# Designing a minibinder for prefoldin subunit 1

Our target was prefoldin subunit 1 from Hanseniaspora.

Target sequence: MAVTEQDQRELSISQQQLVQLNQQKQLLKLTETELIEKNNKDYIYTGIGKAFFKQNKQDFQKQIKDNTDMIDEHLNAIHKKIDIISKK

Starting binder: PTIEDLVDYEETIARDVKNGKNPADIDIPRLQRMLASLVESGKLTETDALITNASVQMFLMRAANS

Predicted complex (target, then binder):
């Protein structure tokens, strides 16, 4: 069974989503590494936007972990979708 | 751009999303350019810029996942 034109479009969209999600994941990794290695305070300056985000360092690290887990769930789902399309 | 410009833009993003704007329509490249300009001019550290970028992206991801 040949891959259809619609399948090719869905594959392309899914591959773009993978790139975007991996870039977001790398941003979170870099930010956590930077926070650990270069910030020796108990707080961070996320409050530049007046409490747009929590300023507690531990809470920010938890946010990074929670969002990384969410990204991993999306990546897993997208990988499964790509596998289904590719095995047609 | 100034630090106040960054604060105003972050508040605008939060307000727009809370008012129903699709998080996917937020101009992330504009935020990134503003952060880069502030770092280049010495008004913001690279660390604070990374944290700010990550904070906004995480906010938008949570809003989009609702």
């Amino acid at each position: 069974m040949a891959v259809t034109e619609q399948d090719q479009r869905e594959l392309s969209i899914s591959q773009q989503q993978l790139v975007q999600l991996n870039q977001q994941k790398q941003l979170l990794k870099l930010t956590e590494t930077e926070l650990i290695e270069k910030n020796n305070k108990d707080y961070i300056y996320t409050g530049i936007g007046k409490a747009f985000f929590k300023q507690n360092k531990q809470d920010f690290q938890k946010q990074i972990k929670d969002n990384t887990d969410m990204i991993d769930e999306h990546l897993n789902a997208i990988h499964k979708k790509i596998d289904i399309i590719s095995k047609k | 751009p100034t630090i106040e410009d960054l604060v105003d833009y972050e508040e605008t993003i939060a307000r727009d999303v809370k008012n129903g704007k699709n998080p996917a329509d937020i101009d992330i490249p504009r935020l990134q350019r503003m952060l880069a300009s502030l770092v280049e001019s010495g008004k913001l550290t690279e660390t604070d810029a990374l944290i700010t970028n990550a904070s906004v992206q995480m906010f938008l991801m949570r809003a989009a996942n609702s």

Nothing here was measured in a laboratory; the structures and binding effects were all computed.

## Helix 3 and the target's helices

We began with three swaps in the binder, Lys18 to Arg, Met61 to Leu and Asn65 to Phe, and the result was predicted to bind more tightly. On helix 3, Asn65 had touched only the target's Met70, whereas the aromatic ring also reached Leu21 and His74. Leu61 traded target Gln24 for Met70, while Arg18, on helix 1, made no lasting contact. Broader hydrophobic packing may have helped, though no swap was isolated. This became the working design.

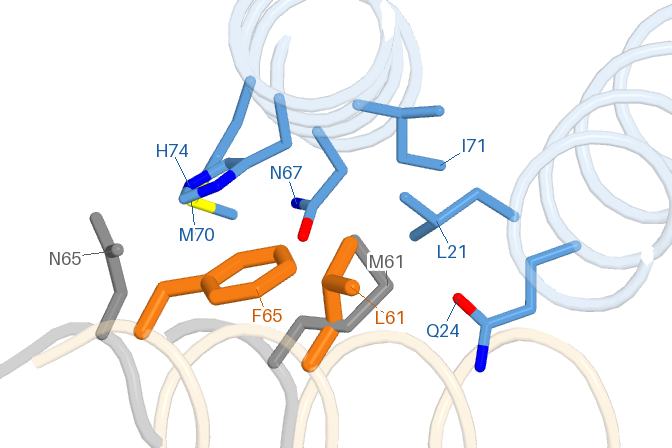
Met61 to Leu and Asn65 to Phe near target Leu21, Met70 and His74, with old side chains gray, new ones orange and target residues blue. In every panel, a dashed line is a polar contact in that particular model; some don't hold up in repeat predictions, and the text doesn't count them.

Next came Met58 to Ile, on the same helix, a predicted loss. Both side chains lay against the target's Leu28, Phe60, Gln63, Ile64 and Asn67, so the contacts alone offered no explanation. Perhaps flexible methionine fitted better than a branched side chain.

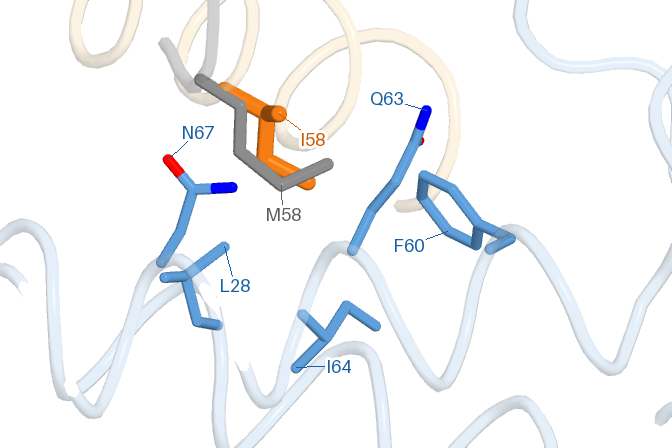
Met58 to Ile among target Leu28, Phe60 and Ile64.

## The Gly49 loop and the helical face around Glu34

Swapping Val7 to Ile on helix 1 left predicted binding about the same. Valine had rested on target Gly49; the larger isoleucine only grazed Gly49, Lys50 and Ala51, and binder Thr47 lost its packing against target Glu34. Valine stayed.

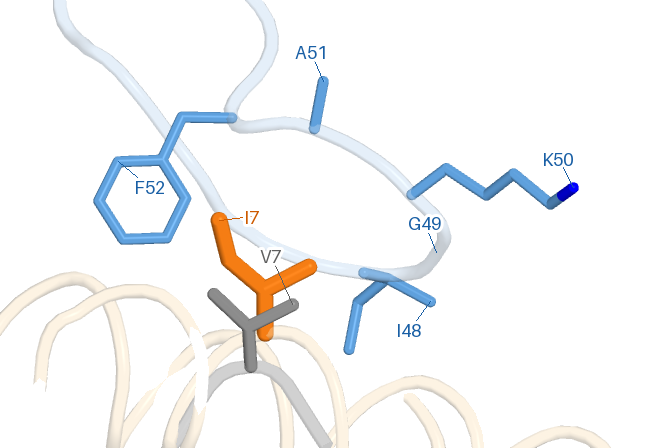
Val7 to Ile beside target Gly49, Lys50 and Ala51.

Together, Val7 to Gln, Thr47 to Tyr and Gln57 to Ser made little predicted difference. On helix 3, Tyr47 exchanged a hydrogen bond to target Glu34 for one to Asn39 and reached Leu35 and Lys38. Gln7 shifted to target Lys50, while the short Ser57 nearly lost target Leu27. Gains and losses may have cancelled, and none of these swaps was kept.

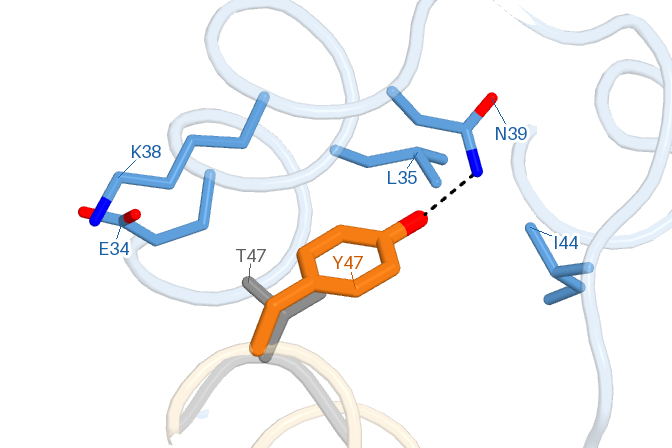
Thr47 to Tyr near target Glu34, Leu35, Lys38 and Asn39.

Glu10 to Ala, Ala54 to Leu and Phe65 to Val brought a large predicted loss. Previously, Glu10 had hydrogen-bonded to the target's Gly49 backbone, Ala54 had sat against its Thr31, and Phe65 had covered the patch around its Met70. The altered binder could not be placed reliably, leaving us no new contacts to interpret.

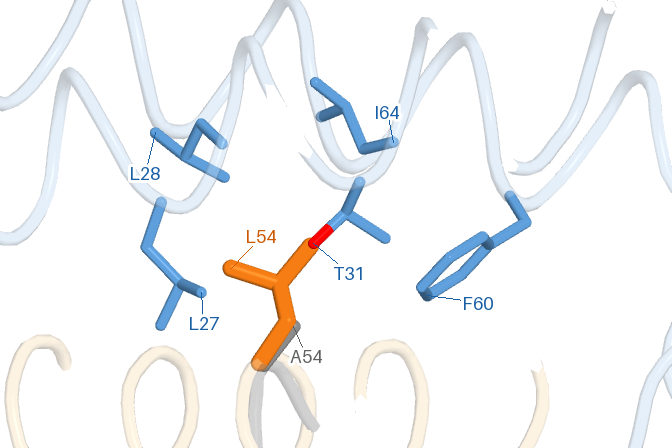
Ala54 to Leu with target Leu27, Leu28 and Thr31.

With Glu10 to Leu alone, the design was predicted to bind more weakly. Leucine found target Phe52, as did binder Leu6, but its side chain could not hydrogen-bond to the Gly49 backbone. Binder Thr47 also let go of target Glu34. The added hydrophobic contact apparently did not repay those polar losses.

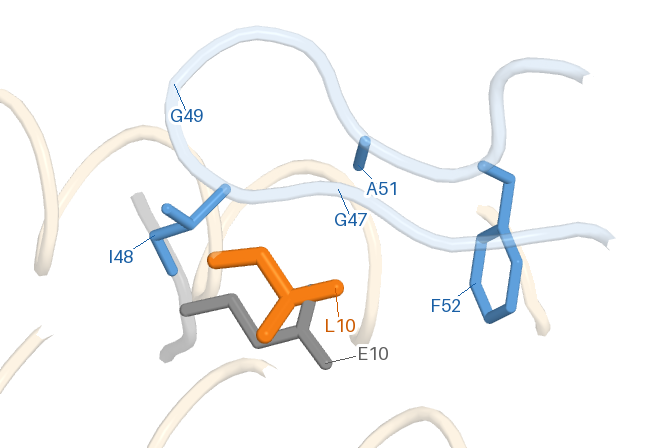
Glu10 to Leu near target Gly49 and Phe52.

Combining Ala14 to Asp, Ile51 to Val and Ala54 to His gave a predicted loss. Asp14 merely brushed the target's loop, Val51 added target Thr46, and His54 reached target Leu28 and Phe60. Meanwhile, binder Met58 lost target Phe60, Gln63 and Ile64, and binder Glu46 approached the target's like-charged Glu34. The bulky histidine may have displaced Met58, though we could not separate the swaps.

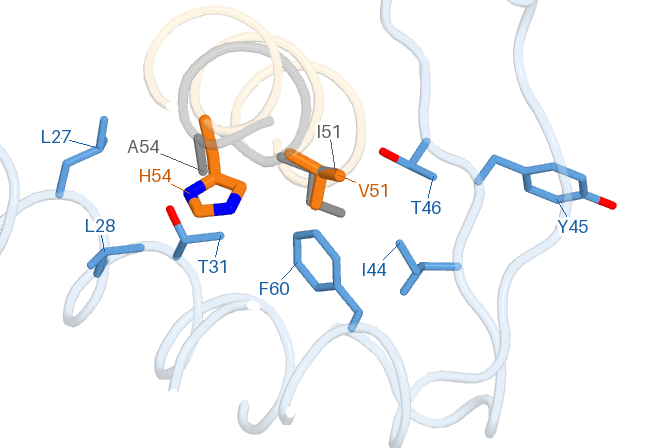
Ile51 to Val and Ala54 to His near target Thr31, Ile44 and Phe60.

Thr47 to Asp weakened predicted binding by itself. Threonine's hydroxyl had hydrogen-bonded to target Glu34, whereas aspartate put one negative charge beside another. Repulsion was the likely cost.

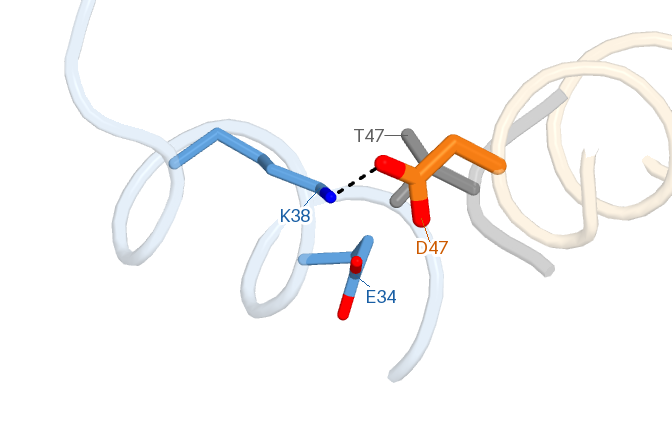
Thr47 to Asp beside target Glu34 and Lys38.

## Along the face of helix 3

The prediction was essentially unchanged by Ala24 to Gly, Asn53 to Leu and Phe65 to Asn. Binder position 24, in a loop, had no stable contact either way, and position 53 stayed against target Leu27. Asn65 gave up target Leu21 but kept Met70 and hydrogen-bonded to His74, while binder Thr47 lost target Glu34. So the ring seemed dispensable in this combination, but the working design kept it.

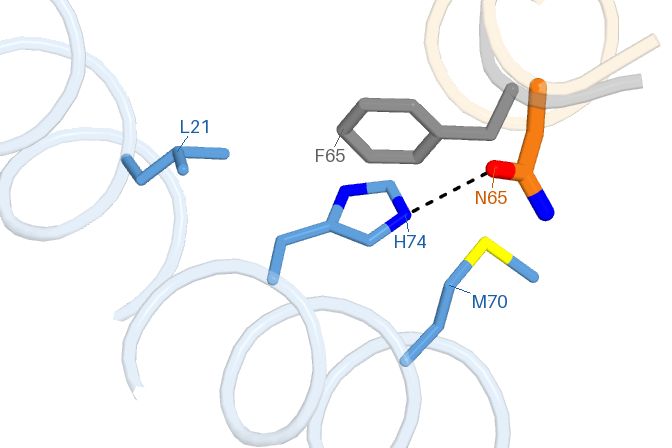
Phe65 to Asn near target Leu21, Met70 and His74.

A design with Thr47 to Tyr, Thr52 to Ile, Ser55 to Phe and Arg62 to Tyr was predicted to bind more weakly. Tyr47 again bonded to target Asn39, Ile52 met target Phe52, and Tyr62 made only glancing contact. Phe55 spread over the target's loop and Phe60, sacrificing serine's hydrogen bond to target Thr46, and binder Ile51 lost target Ile44. The extra bulk may have disturbed how the helix sat.

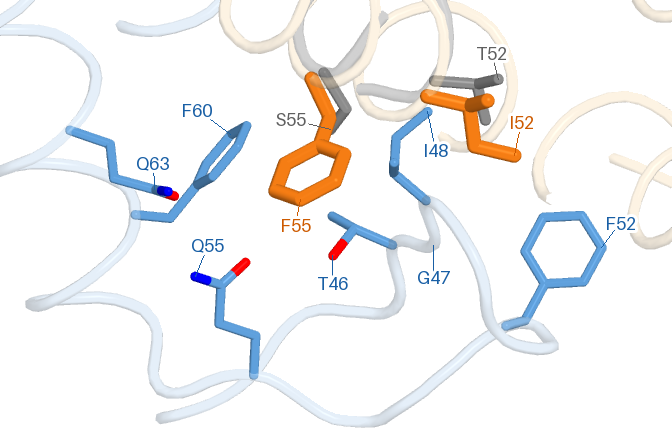
Ser55 to Phe and Thr52 to Ile near target Thr46, Ile48 and Phe52.

Even the modest swap of Ala54 to Val produced a predicted loss. Valine kept target Thr31 and added Leu27, but binder Thr47 no longer nestled against target Glu34. Taken with the leucine and histidine designs, this suggested that there was little room here.

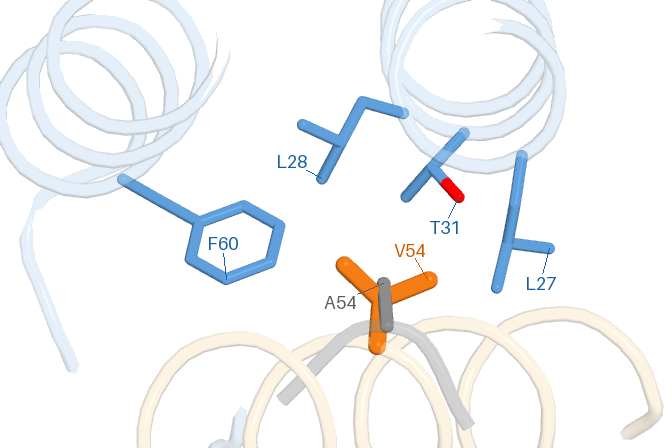
Ala54 to Val beside target Leu27 and Thr31.

Reversing a charge, Arg62 to Glu, produced a predicted gain. Arginine had only skimmed target Met70. Glutamate lay against target Asn67 and hydrogen-bonded to both it and Gln63, whose amide groups were plausible donors for a carboxylate. Glu62 joined the working design.

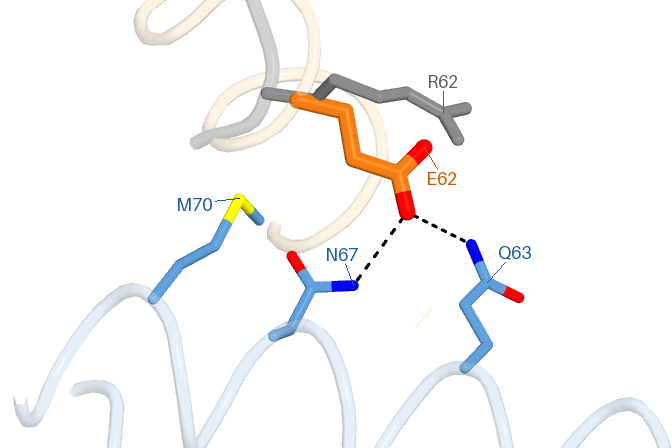
Arg62 to Glu near target Gln63, Asn67 and Met70.

With Asp48 to Met, Ile51 to Leu, Met58 to Leu and Glu62 to Asp, the binder was predicted to bind far more weakly. Met48 hardly reached target Tyr45, Leu58 kept methionine's neighbours, and Asp62 kept the hydrogen bonds. The clearest change was at binder position 51, where close packing against target Ile44 and Phe60 gave way to faint contacts. Side-chain shape may have mattered, even with the chemistry largely conserved.

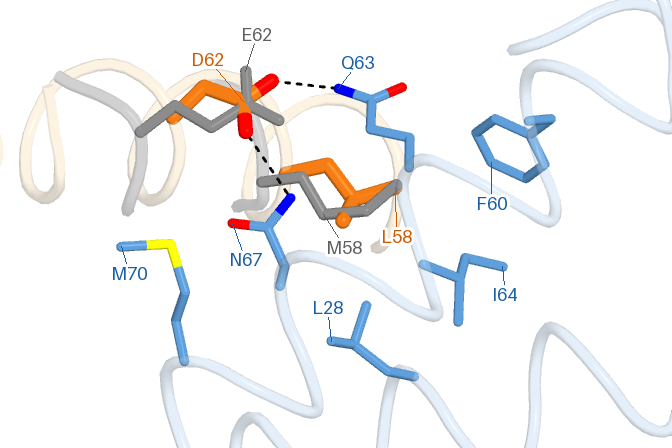
Met58 to Leu and Glu62 to Asp near target Phe60, Gln63 and Asn67.

## Around the target's Phe52 and Thr31

Leu6 to Gln, Glu11 to Trp, Gln32 to Glu and Thr52 to Ala together tightened predicted binding. On helix 1, Gln6 and Trp11 touched target Phe52 and Gly49, respectively, more lightly than their predecessors; Glu32, on helix 2, had no persistent partner. But Ala52 settled against target Phe52, binder Glu10 gained contact with target Ile48 and a bond to the Gly49 backbone, and binder Ala54 reached target Leu27. The benefit may have come from better overall seating. All four swaps were carried forward.

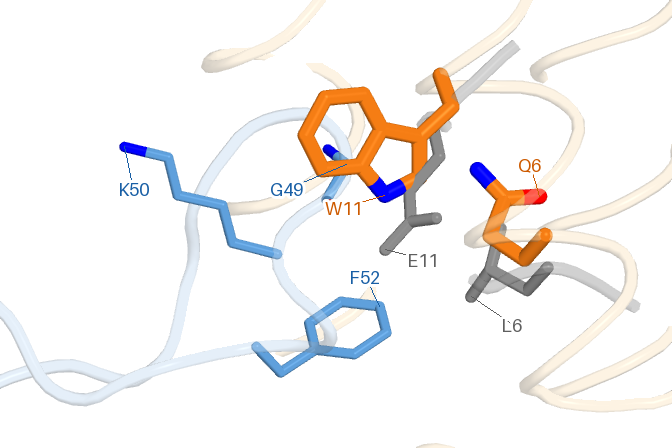
Glu11 to Trp and Leu6 to Gln near target Gly49, Lys50 and Phe52.

A large predicted loss followed Thr47 to Ser, Leu50 to Phe, Gln57 to Arg and Phe65 to Asn. Ser47 lost the hydrogen bond to target Glu34, Phe50 traded target Thr31 for Leu27, and Arg57 held target Gln24 through a backbone hydrogen bond. Asn65 again dropped target Leu21 while bonding to His74, and binder Glu10 lost its bond to target Gly49. Several disruptions may have added up.

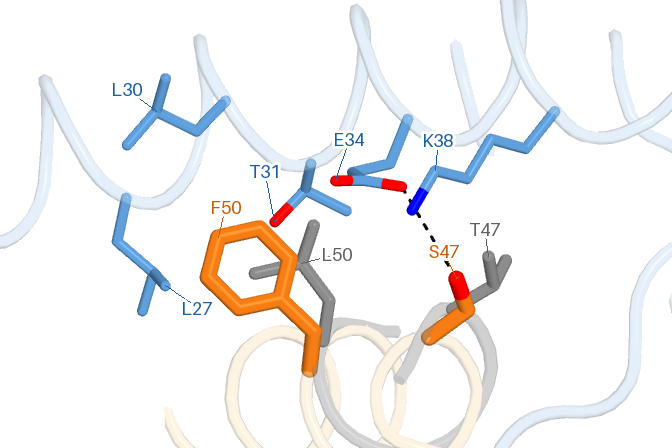
Leu50 to Phe and Thr47 to Ser near target Leu30, Thr31 and Glu34.

Leu44 to Arg, Leu50 to Phe, Ile51 to Phe and Phe65 to Leu gave a design predicted to bind much more weakly. Binder positions 44, 50 and 65 kept their partners, while Phe51 left target Thr46 and reached Thr31, Glu34 and Asn39. Both Glu10 and Thr47 of the binder lost their hydrogen bonds to the target, possibly because the adjacent rings crowded the interface.

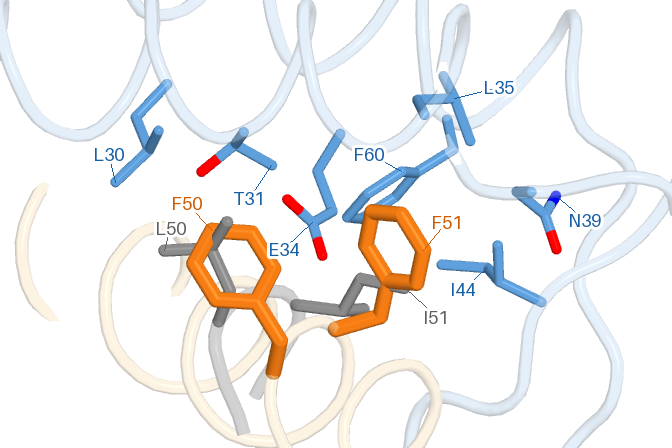
Ile51 to Phe and Leu50 to Phe near target Thr31, Glu34 and Phe60.

## The whole interface

The best design was therefore the one with Leu6 to Gln, Glu11 to Trp, Lys18 to Arg, Gln32 to Glu, Thr52 to Ala, Met61 to Leu, Arg62 to Glu and Asn65 to Phe. It was predicted to bind far more tightly than the start, with a confidently modelled interface.

Final binder: PTIEDQVDYEWTIARDVRNGKNPADIDIPRLERMLASLVESGKLTETDALIANASVQMFLLEAAFS

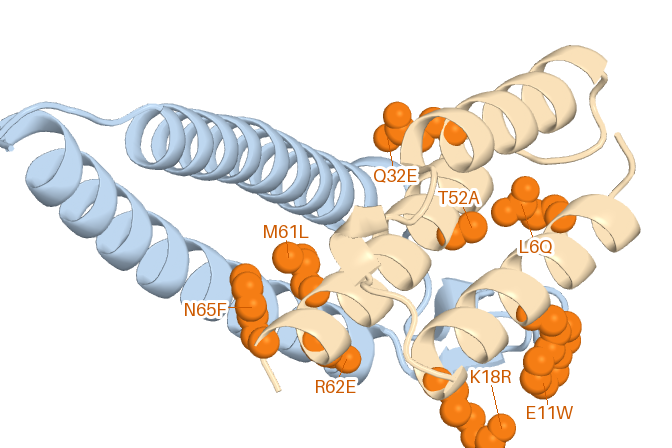
The final complex, with the target pale blue, the binder pale orange and side chains that differ from the start as orange spheres.

So what did this target want? The predictions favored a hydrophobic face on binder helix 3: Leu50 and a small Ala54 against target Thr31, Ile51 against target Ile44 and Phe60, and flexible Met58 among target Leu28, Phe60 and Ile64. Binder Leu61 and Phe65 extended that face, though neither was tested alone.

Around it, they favored hydrogen-bonding side chains: uncharged Thr47 for target Glu34, Glu62 for target Gln63 and Asn67, and helix 1's Glu10 for the target's Gly49 backbone.

In the binder, single swaps argued against leucine at 10, a negative charge at 47, extra bulk at 54 and isoleucine at 58. Combined swaps argued, less directly, against replacing Ile51 or placing aromatic rings at 50 and 55, even where those rings touched more of the target.